Researcher: The target is a TfoX N-terminal domain-containing protein from unclassified Armatimonadota: MPNDKAQIEAWMAQMNAHTPVRTRAMFGGHGFYAGDIFFALADDNHLYFKVDDSNRADFESHGMEPFVPWPGAAPMGYYPLPTAILNDPEELGVWMDAAIAVAEANKKPARPRKKKA

The starting antibody Fv, numbered sequentially along each chain, is: VH: EVQLVESGGGVVQPGRSLRLSCAASGFTSSYYFDHWVRQAPGKGLEWVAVIISSTGDKYYADSVKGRFTISRDNSKSTLYLQMNNLRAEDTAVYYCARGDFTSNEFDFQSLGQLDYWGQGTLVTVSS VL: QSVLTQPPSVSAAPGQKVTISCSGSSSNIGGGYVSWYQQLPGTAPKLLIYDNNQRPSGIPDRFSGSKSGTSATLGITGLQTGDEADYYCGTSDDSLNAVVFGGGTKLTVL

The predicted pose of the binder on its target:
């Protein structure tokens, strides 16, 4: 389902209170960026943050499971943001900074080109 | 050895229907967007439709909305384009194309990049 | 009338350099990554440049891409007769919720 516009606006307001965030919508989903760092996405009216080994335990301690784009697909490196964190501006900022750092680190190694058949 | 192979093109009269198929093989994609793109004789590329692997959601160019339907059969790794009420303006080579991502390469700014293309199938709508 | 604007044709001699421009707007090139496609005569398009300036495996480094604001540029150095083709820029457009292409540029190597 496409994301609800009012929900996106509310999340944008909450995140921008901590650091400048922009969004891009395509084909019913939304990406969220700090500068050019893609650190979060919204799909089917759920908000997900970028995760690797450095911050995974935080999400798992709240019972979160990774985003799986369809049944049987490999999990992506995104987890749902817990409602308790979303509703705590100080904690939201901490979790945003962690997700931005994860996303920034992953951007550097580069996959300089797509593999051909 | 990834491959996309279109079939089902041919000559049809205006107002008739035609179904195109695109068989995908060799892909190890985690996340992908399947598209149809067409090219009228002597003209440029025109995007037609997309289906999103994760949600099955479908989006269409205005020129084909209400007449064309994109779909997939995951068990056969096959993409379809059902074309109804065909017009002379629909005459083109039809390509299937895939925007292909691994689980760690996705970015919303990359949507619309067509990594792999088939060789095309010709549809001629003529009286 | 393509959403993205490209010159209809460019030409240069073998060994020379050309650039091909692609002009758009904030809803397309300004917000999304640009790709370039090469279409040799009688063949399907193939990906030449992705993510503004990245080359797929097998594309020589004499092909380059760049983006600034709402414009993108394909550069080709060391022109060869085998480079004669049509070249298309493409990206997503978040206002149209669609994939958009330029009108194509025919490269002639003389």
């Amino acid at each position: 389902m496409p994301n609800d516009k009012a929900q996106i606006e509310a999340w944008m307001a909450q995140m921008n209170a901590h650091t400048p965030v922009r969004t891009r919508a395509m084909f019913g989903g939304h990406g969220f960026y700090a500068g050019d760092i893609f650190f979060a996405l919204a799909d089917d009216n759920h908000l997900y943050f970028k995760v690797d080994d450095s911050n995974r335990a935080d999400f798992e301690s709240h019972g979160m499971e990774p985003f799986v784009p369809w049944p049987g697909a490999a999990p992506m490196g995104y987890y749902p943001l817990p409602t308790a964190i979303l509703n705590d501006p100080e904690e939201l900022g901490v979790w945003m900074d962690a997700a931005i750092a994860v996303a920034e680190a992953n951007k550097k190694p580069a996959r300089p080109r797509k593999k051909k058949a | 050895e990834v491959q996309l192979v279109e079939s089902g093109g041919g000559v049809v009269q205006p107002g008739r229907s035609l179904r195109l198929s695109c068989a995908a093989s060799g892909f190890t994609s985690s996340y992908y967007f399947d598209h149809w793109v067409r090219q009228a004789p002597g003209k440029g590329l025109e995007w037609v439709a997309v289906i999103i692997s994760s949600t099955g959601d479908k989006y269409y160019a205005d020129s084909v909305k209400g007449r064309f339907t994109i779909s997939r059969d995951n068990s056969k790794s096959t993409l379809y384009l059902q074309m109804n009420n065909l017009r002379a303006e629909d005459t083109a080579v039809y390509y299937c194309a895939r925007g292909d991502f691994t689980s760690n390469e996705f970015d919303f700014q990359s949507l619309g990049q067509l990594d792999y293309w088939g060789q095309g199938t010709l549809v001629t709508v003529s009286s | 009338q393509s959403v993205l604007t490209q010159p209809p044709s460019v030409s240069a001699a073998p060994g020379q350099k050309v650039t091909i421009s692609c002009s758009g707007s904030s809803s397309n090139i300004g917000g999304g990554y640009v790709s370039w496609y090469q279409q040799l005569p009688g063949t399907a398009p193939k990906l030449l440049i992705y993510d503004n300036n990245q080359r797929p495996s097998g594309i020589p480094d004499r092909f380059s891409g760049s983006k600034s604001g709402t414009s993108a540029t394909l550069g080709i150095t060391g022109l060869q007769t085998g480079d004669e083709a049509d070249y298309y820029c493409g990206t997503s457009d978040d206002s149209l919720n669609a994939v958009v292409f330029g009108g194509g540029t025919k490269l002639t190597v003389l």

Modeller: Every structure and binding effect here is a model's prediction, untested by any assay.

Researcher: The first design swaps heavy-chain D to F at position 115, light-chain R to D at position 55 and light-chain N to L at position 97. What do the originals touch?

Modeller: D115 has no steady contact, R55 grazes the target's tail, and N97 packs against target F27 and hydrogen-bonds to its backbone. Predicted affinity falls sharply. No reliable pose emerges, so the cause is unclear.

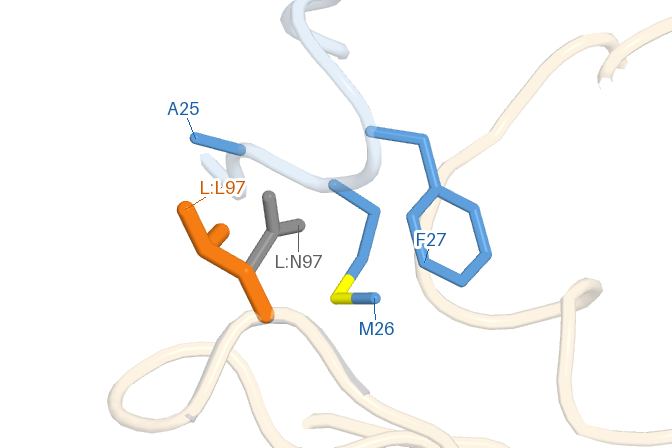
Light-chain N to L at position 97, overlaid on the parent pose near target M26 and F27, with the old side chain gray, the new orange and the target blue. In every panel, a dashed line is a polar contact in that particular model; some don't hold up in repeat predictions, and the text doesn't count them.

Researcher: What about heavy-chain F to I at position 106?

Modeller: The phenylalanine rests on target F38 and M76. Predicted binding is weaker. Isoleucine keeps only M76, probably lacking the reach for both in this loop arrangement.

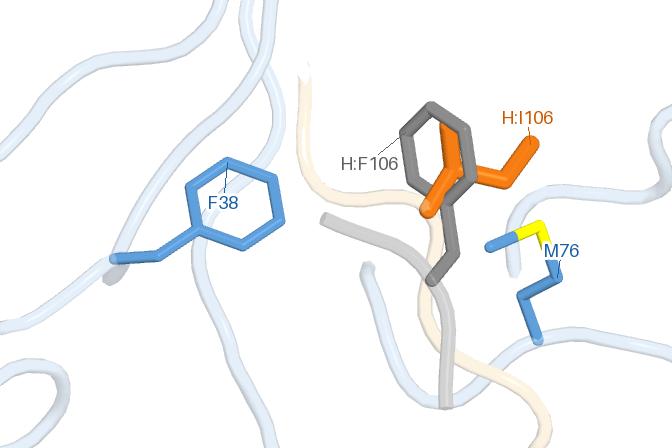
Heavy-chain F to I at position 106, with target F38 and M76.

Researcher: And heavy-chain Y to Q at position 31, F to Y at position 33 and D to N at position 107?

Modeller: Y31 lies against target P69 and M76, F33 against target F27, and D107 hydrogen-bonds to target Y33 while touching F38. Predicted binding is much weaker. Without a dependable pose, no single swap can be blamed.

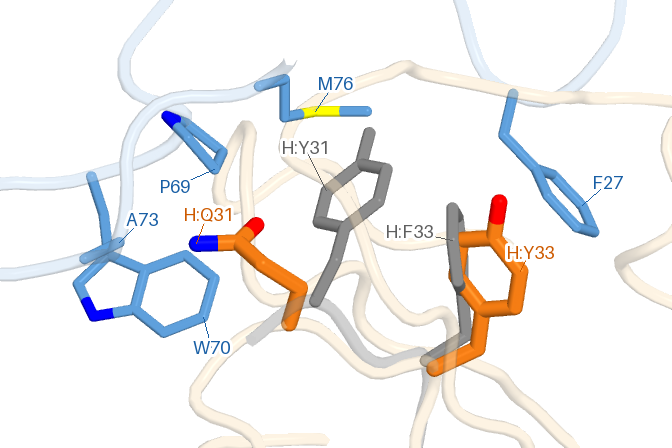
Heavy-chain Y to Q at position 31 and F to Y at position 33, overlaid on the parent pose near target F27, P69 and M76.

Researcher: How does heavy-chain Q to I at position 109 fare?

Modeller: The glutamine packs against target Y33, and its backbone hydrogen-bonds to it. Predicted affinity falls steeply. Isoleucine touches target R24 and Y33, but that bond disappears and neighbouring loop residues lose packing. A branched, nonpolar side chain may unsettle the loop.

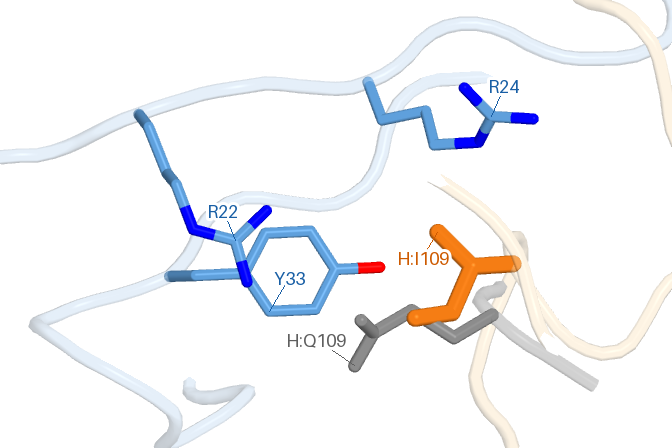
Heavy-chain Q to I at position 109, with target R22, R24 and Y33.

Researcher: Take light-chain S to L at position 92, D to S at position 94 and N to D at position 97.

Modeller: S92 hydrogen-bonds to target R24 and touches M26, D94 forms a salt bridge with that arginine, and N97 holds target F27. Together the swaps make predicted binding far weaker. D97 preserves its contacts and L92 adds packing, but target R24 loses both the serine hydroxyl and the salt bridge, a plausible cause.

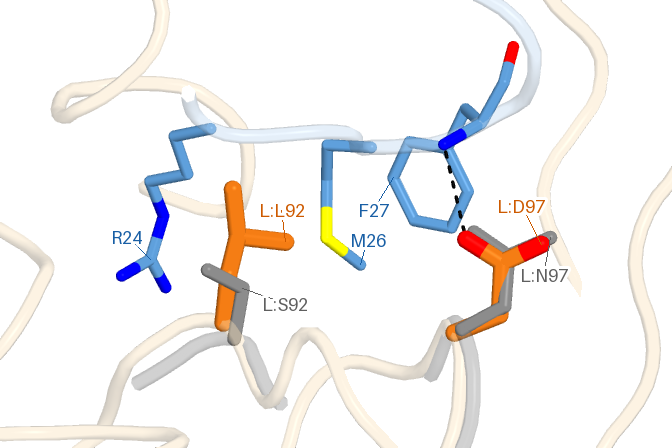
Light-chain S to L at position 92 and N to D at position 97, with target R24, M26 and F27.

Researcher: What of heavy-chain N to I at position 104 and Q to R at position 109, with light-chain Y to I at position 50?

Modeller: N104 brushes target R111, Q109 holds target Y33, and Y50 hydrogen-bonds to the target backbone at R111 and R113. Predicted affinity rises, making this the parent sequence. The pose shifts, and both isoleucines pack against target R111. R109 forms a salt bridge with target D36, despite the like charge of nearby R22, and heavy-chain E105 pairs with target K50. These charge pairs may help, though no swap is isolated.

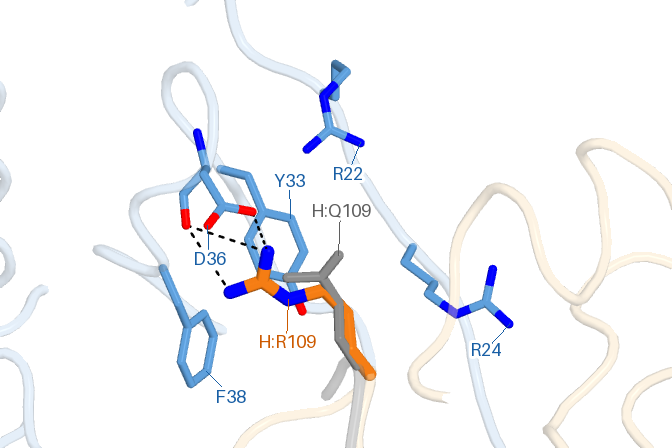
Heavy-chain Q to R at position 109, with target R22, Y33 and D36.

Researcher: Suppose we swap heavy-chain E to D at position 105 and D to E at position 115, plus light-chain A to W at position 98.

Modeller: E105 pairs with target K50, D115 now pairs with target R111 and R113, and A98 skims target M26 and F27. There is a large fall in predicted affinity. Both acids lose their salt bridges, and tryptophan gains nothing. Side-chain length may matter as well as charge.

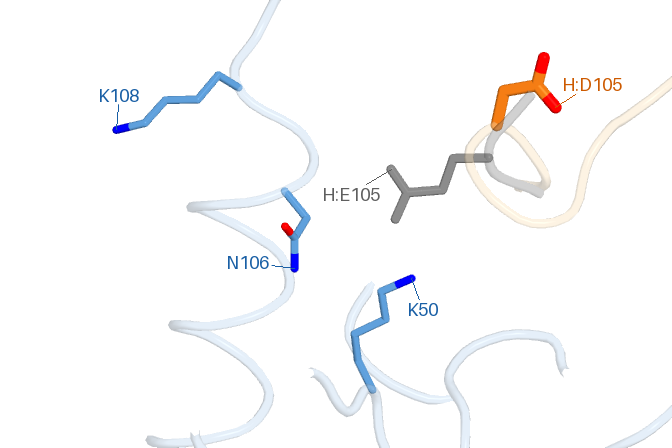
Heavy-chain E to D at position 105, with target K50 and K108.

Researcher: And heavy-chain Y to F at position 59 and R to H at position 109, with light-chain G to W at position 32?

Modeller: Y59 hydrogen-bonds to the target backbone at F27 and G28, R109 pairs with target D36, and G32 hardly meets target R24. Predicted binding is about the same, so the parent sequence stays. Those polar links vanish as the pose shifts, but H109 makes a backbone hydrogen bond to target Y33 and W32 covers target R24 through M26. Gains may offset losses.

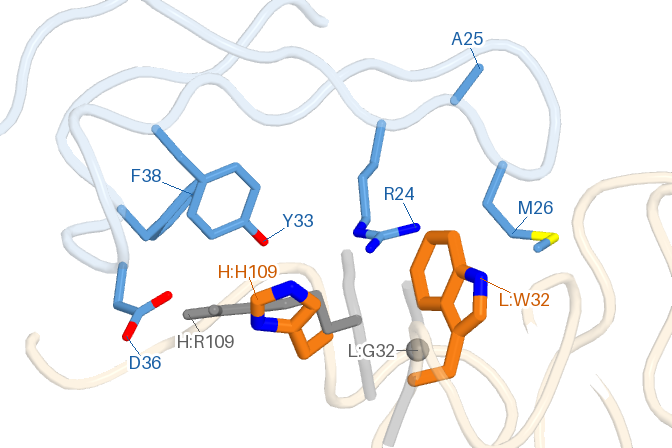
Heavy-chain R to H at position 109 and light-chain G to W at position 32, with target R24, M26, Y33 and D36.

Researcher: What does heavy-chain S to D at position 29 do?

Modeller: The serine has no lasting target contact. Predicted affinity holds level, and the swap is not kept. Aspartate finds no partner either, which likely explains it.

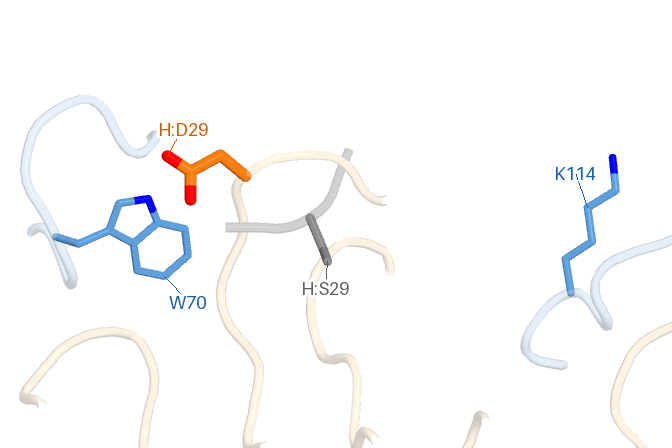
Heavy-chain S to D at position 29, with target W70 and K114.

Researcher: How about heavy-chain I to P at position 52?

Modeller: The isoleucine now only grazes target F27. Predicted binding is stronger, and this becomes the parent sequence. Proline makes no steady contact, though heavy-chain Y31 regains target M76. Its ring restricts the backbone and might favor a useful loop shape, but the contacts explain little.

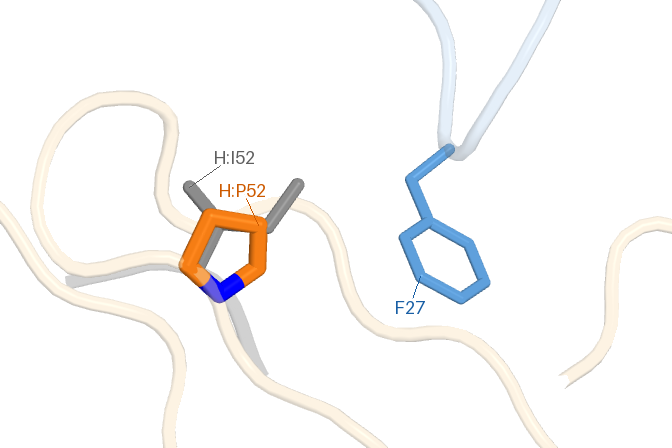
Heavy-chain I to P at position 52, with target F27.

Researcher: And light-chain D to L at position 94?

Modeller: The aspartate forms the salt bridge with target R24. Predicted affinity falls a long way. Leucine scarcely reaches the target, and salt bridges elsewhere to target K50 and R111 also go. This acid probably helps anchor the whole pose.

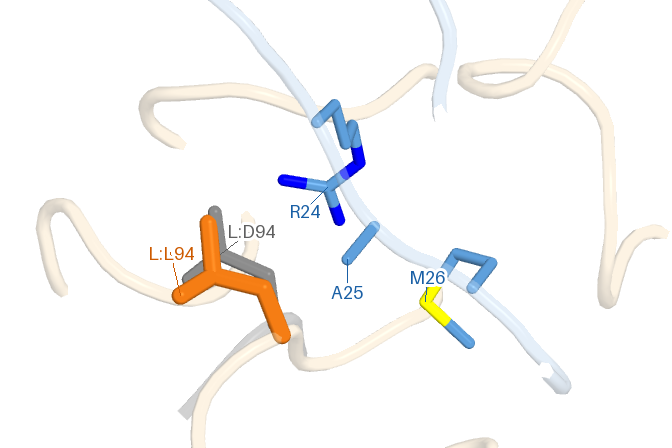
Light-chain D to L at position 94, with target R24, A25 and M26.

Researcher: Consider heavy-chain G to L at position 99, I to D at position 104 and F to I at position 106.

Modeller: G99 has no steady contact, I104 rests on target R111, and F106 on target F38 and M76. Predicted affinity rises, and all three swaps enter the parent sequence. L99 stays off the target, while D104 makes backbone hydrogen bonds to target K50 and Y78. I106 packs among target F38, L41, M76 and Y78, its backbone also bonding to Y78. That isoleucine weakened predicted binding alone earlier, so its altered surroundings may let the loop seat differently.

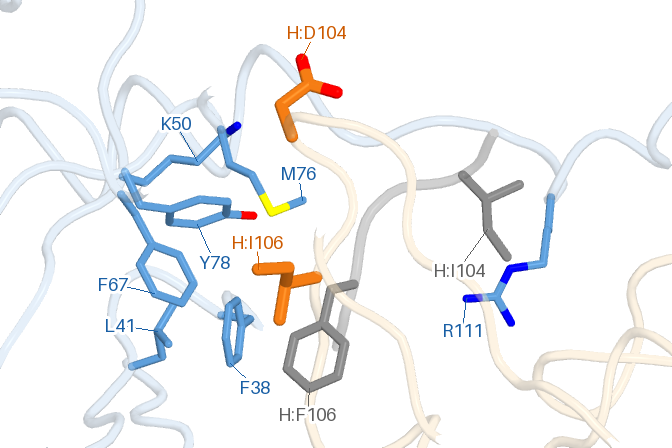
Heavy-chain I to D at position 104 and F to I at position 106, with target F38, L41, K50, M76 and Y78.

Researcher: What about heavy-chain S to G at position 110 and Y to K at position 116, with light-chain D to W at position 94?

Modeller: S110 brushes target R111, Y116 packs against target K114 and hydrogen-bonds to its backbone, and D94 pairs with target R24. Predicted binding is far weaker. Glycine and lysine make no steady contact, and tryptophan only skims the surface. Losing the aspartate could suffice, judging by the leucine swap.

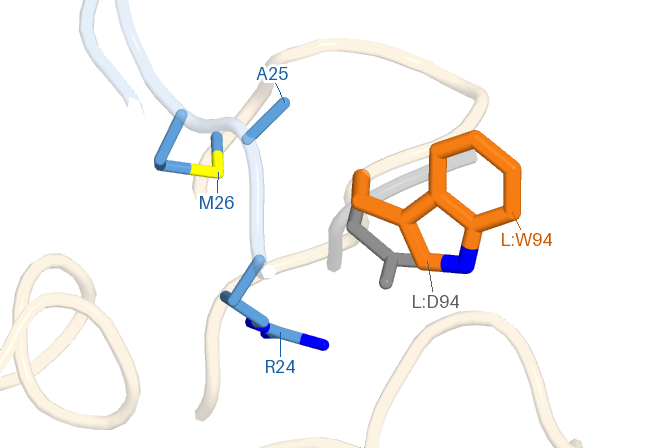
Light-chain D to W at position 94, with target R24, A25 and M26.

Researcher: And heavy-chain S to W at position 53 and D to Y at position 57, with light-chain S to W at position 57?

Modeller: S53 grazes target P69 and W70, heavy-chain D57 hydrogen-bonds to the target M1 backbone, and light-chain S57 touches target R113. Predicted affinity falls. Both tryptophans add packing, but the M1 bond goes, as do heavy-chain S30's hydrogen bonds to target W70 and A74. The extra bulk may displace better-fitting contacts.

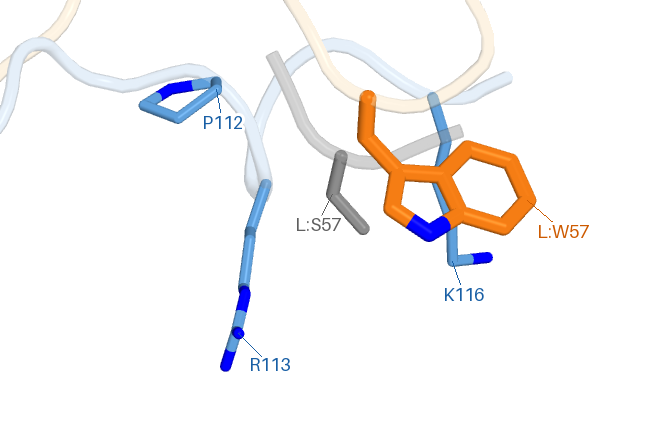
Light-chain S to W at position 57, with target P112, R113 and K116.

Researcher: What happens with light-chain N to V at position 97?

Modeller: The asparagine packs against target F27 and hydrogen-bonds to its backbone. The swap leaves predicted binding much weaker. Valine retains the packing but cannot make the bond, and contacts around target W70 rearrange. The amide likely helps position the target's F27 loop.

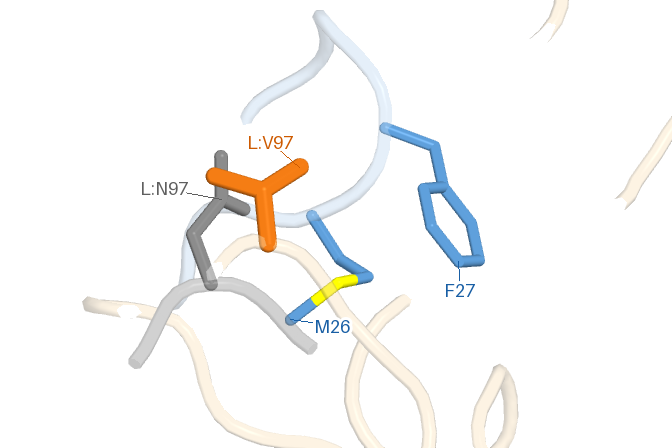
Light-chain N to V at position 97, with target M26 and F27.

Researcher: And light-chain S to Y at position 57?

Modeller: The serine touches target R113. Predicted affinity is essentially unchanged, and the parent sequence stands. Tyrosine rests on target P112 instead, apparently an even trade.

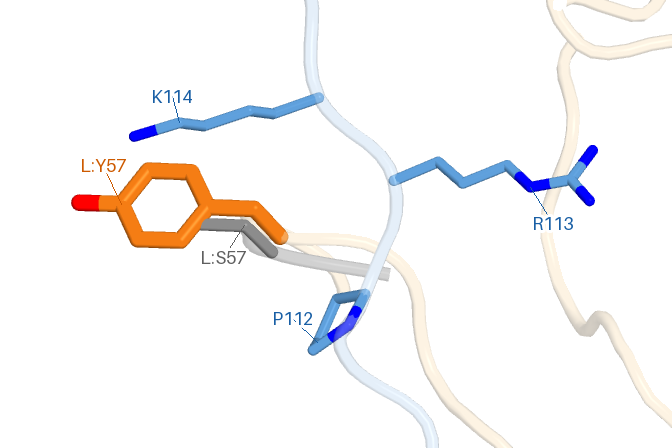
Light-chain S to Y at position 57, with target P112, R113 and K114.

Researcher: Which design is best overall?

Modeller: It carries heavy-chain P52, L99, D104, I106 and R109 with light-chain I50, and its predicted binding is far stronger than at the start: VH: EVQLVESGGGVVQPGRSLRLSCAASGFTSSYYFDHWVRQAPGKGLEWVAVIPSSTGDKYYADSVKGRFTISRDNSKSTLYLQMNNLRAEDTAVYYCARLDFTSDEIDFRSLGQLDYWGQGTLVTVSS VL: QSVLTQPPSVSAAPGQKVTISCSGSSSNIGGGYVSWYQQLPGTAPKLLIIDNNQRPSGIPDRFSGSKSGTSATLGITGLQTGDEADYYCGTSDDSLNAVVFGGGTKLTVL

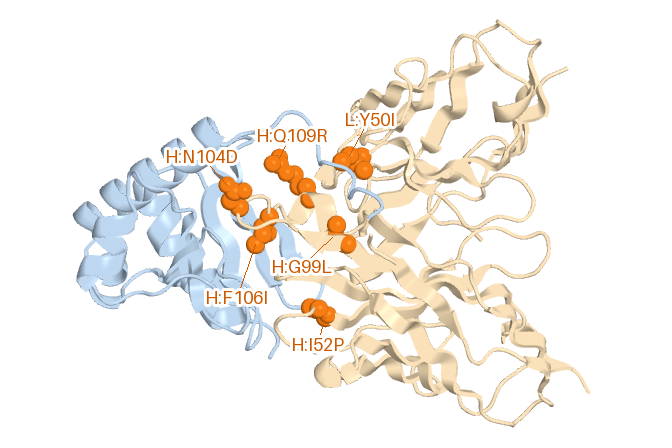
The final complex, with the target pale blue, the binder pale orange and side chains that differ from the start as orange spheres.

Researcher: What does this target want from a binder?

Modeller: The predictions favor light-chain aspartate 94 and serine 92 against target R24, and light-chain asparagine 97 at the target F27 backbone. Aromatic and aliphatic side chains at heavy-chain 33, 47, 50, 59 and 111 surround F27 itself.

They also favor nonpolar heavy-chain residues 106 and 108 around target F38, with isoleucine at 106 succeeding only alongside other swaps. Heavy-chain aspartate 107 bonds to target Y33, and 109 suits a polar residue, arginine reaching target D36. Heavy-chain serine 30 and tyrosine 31 cover target P69 and M76, and proline is favored at heavy-chain 52.

The predictions argue against nonpolar replacements at light-chain 94 or 97, isoleucine at heavy-chain 109, and added bulk that costs existing hydrogen bonds.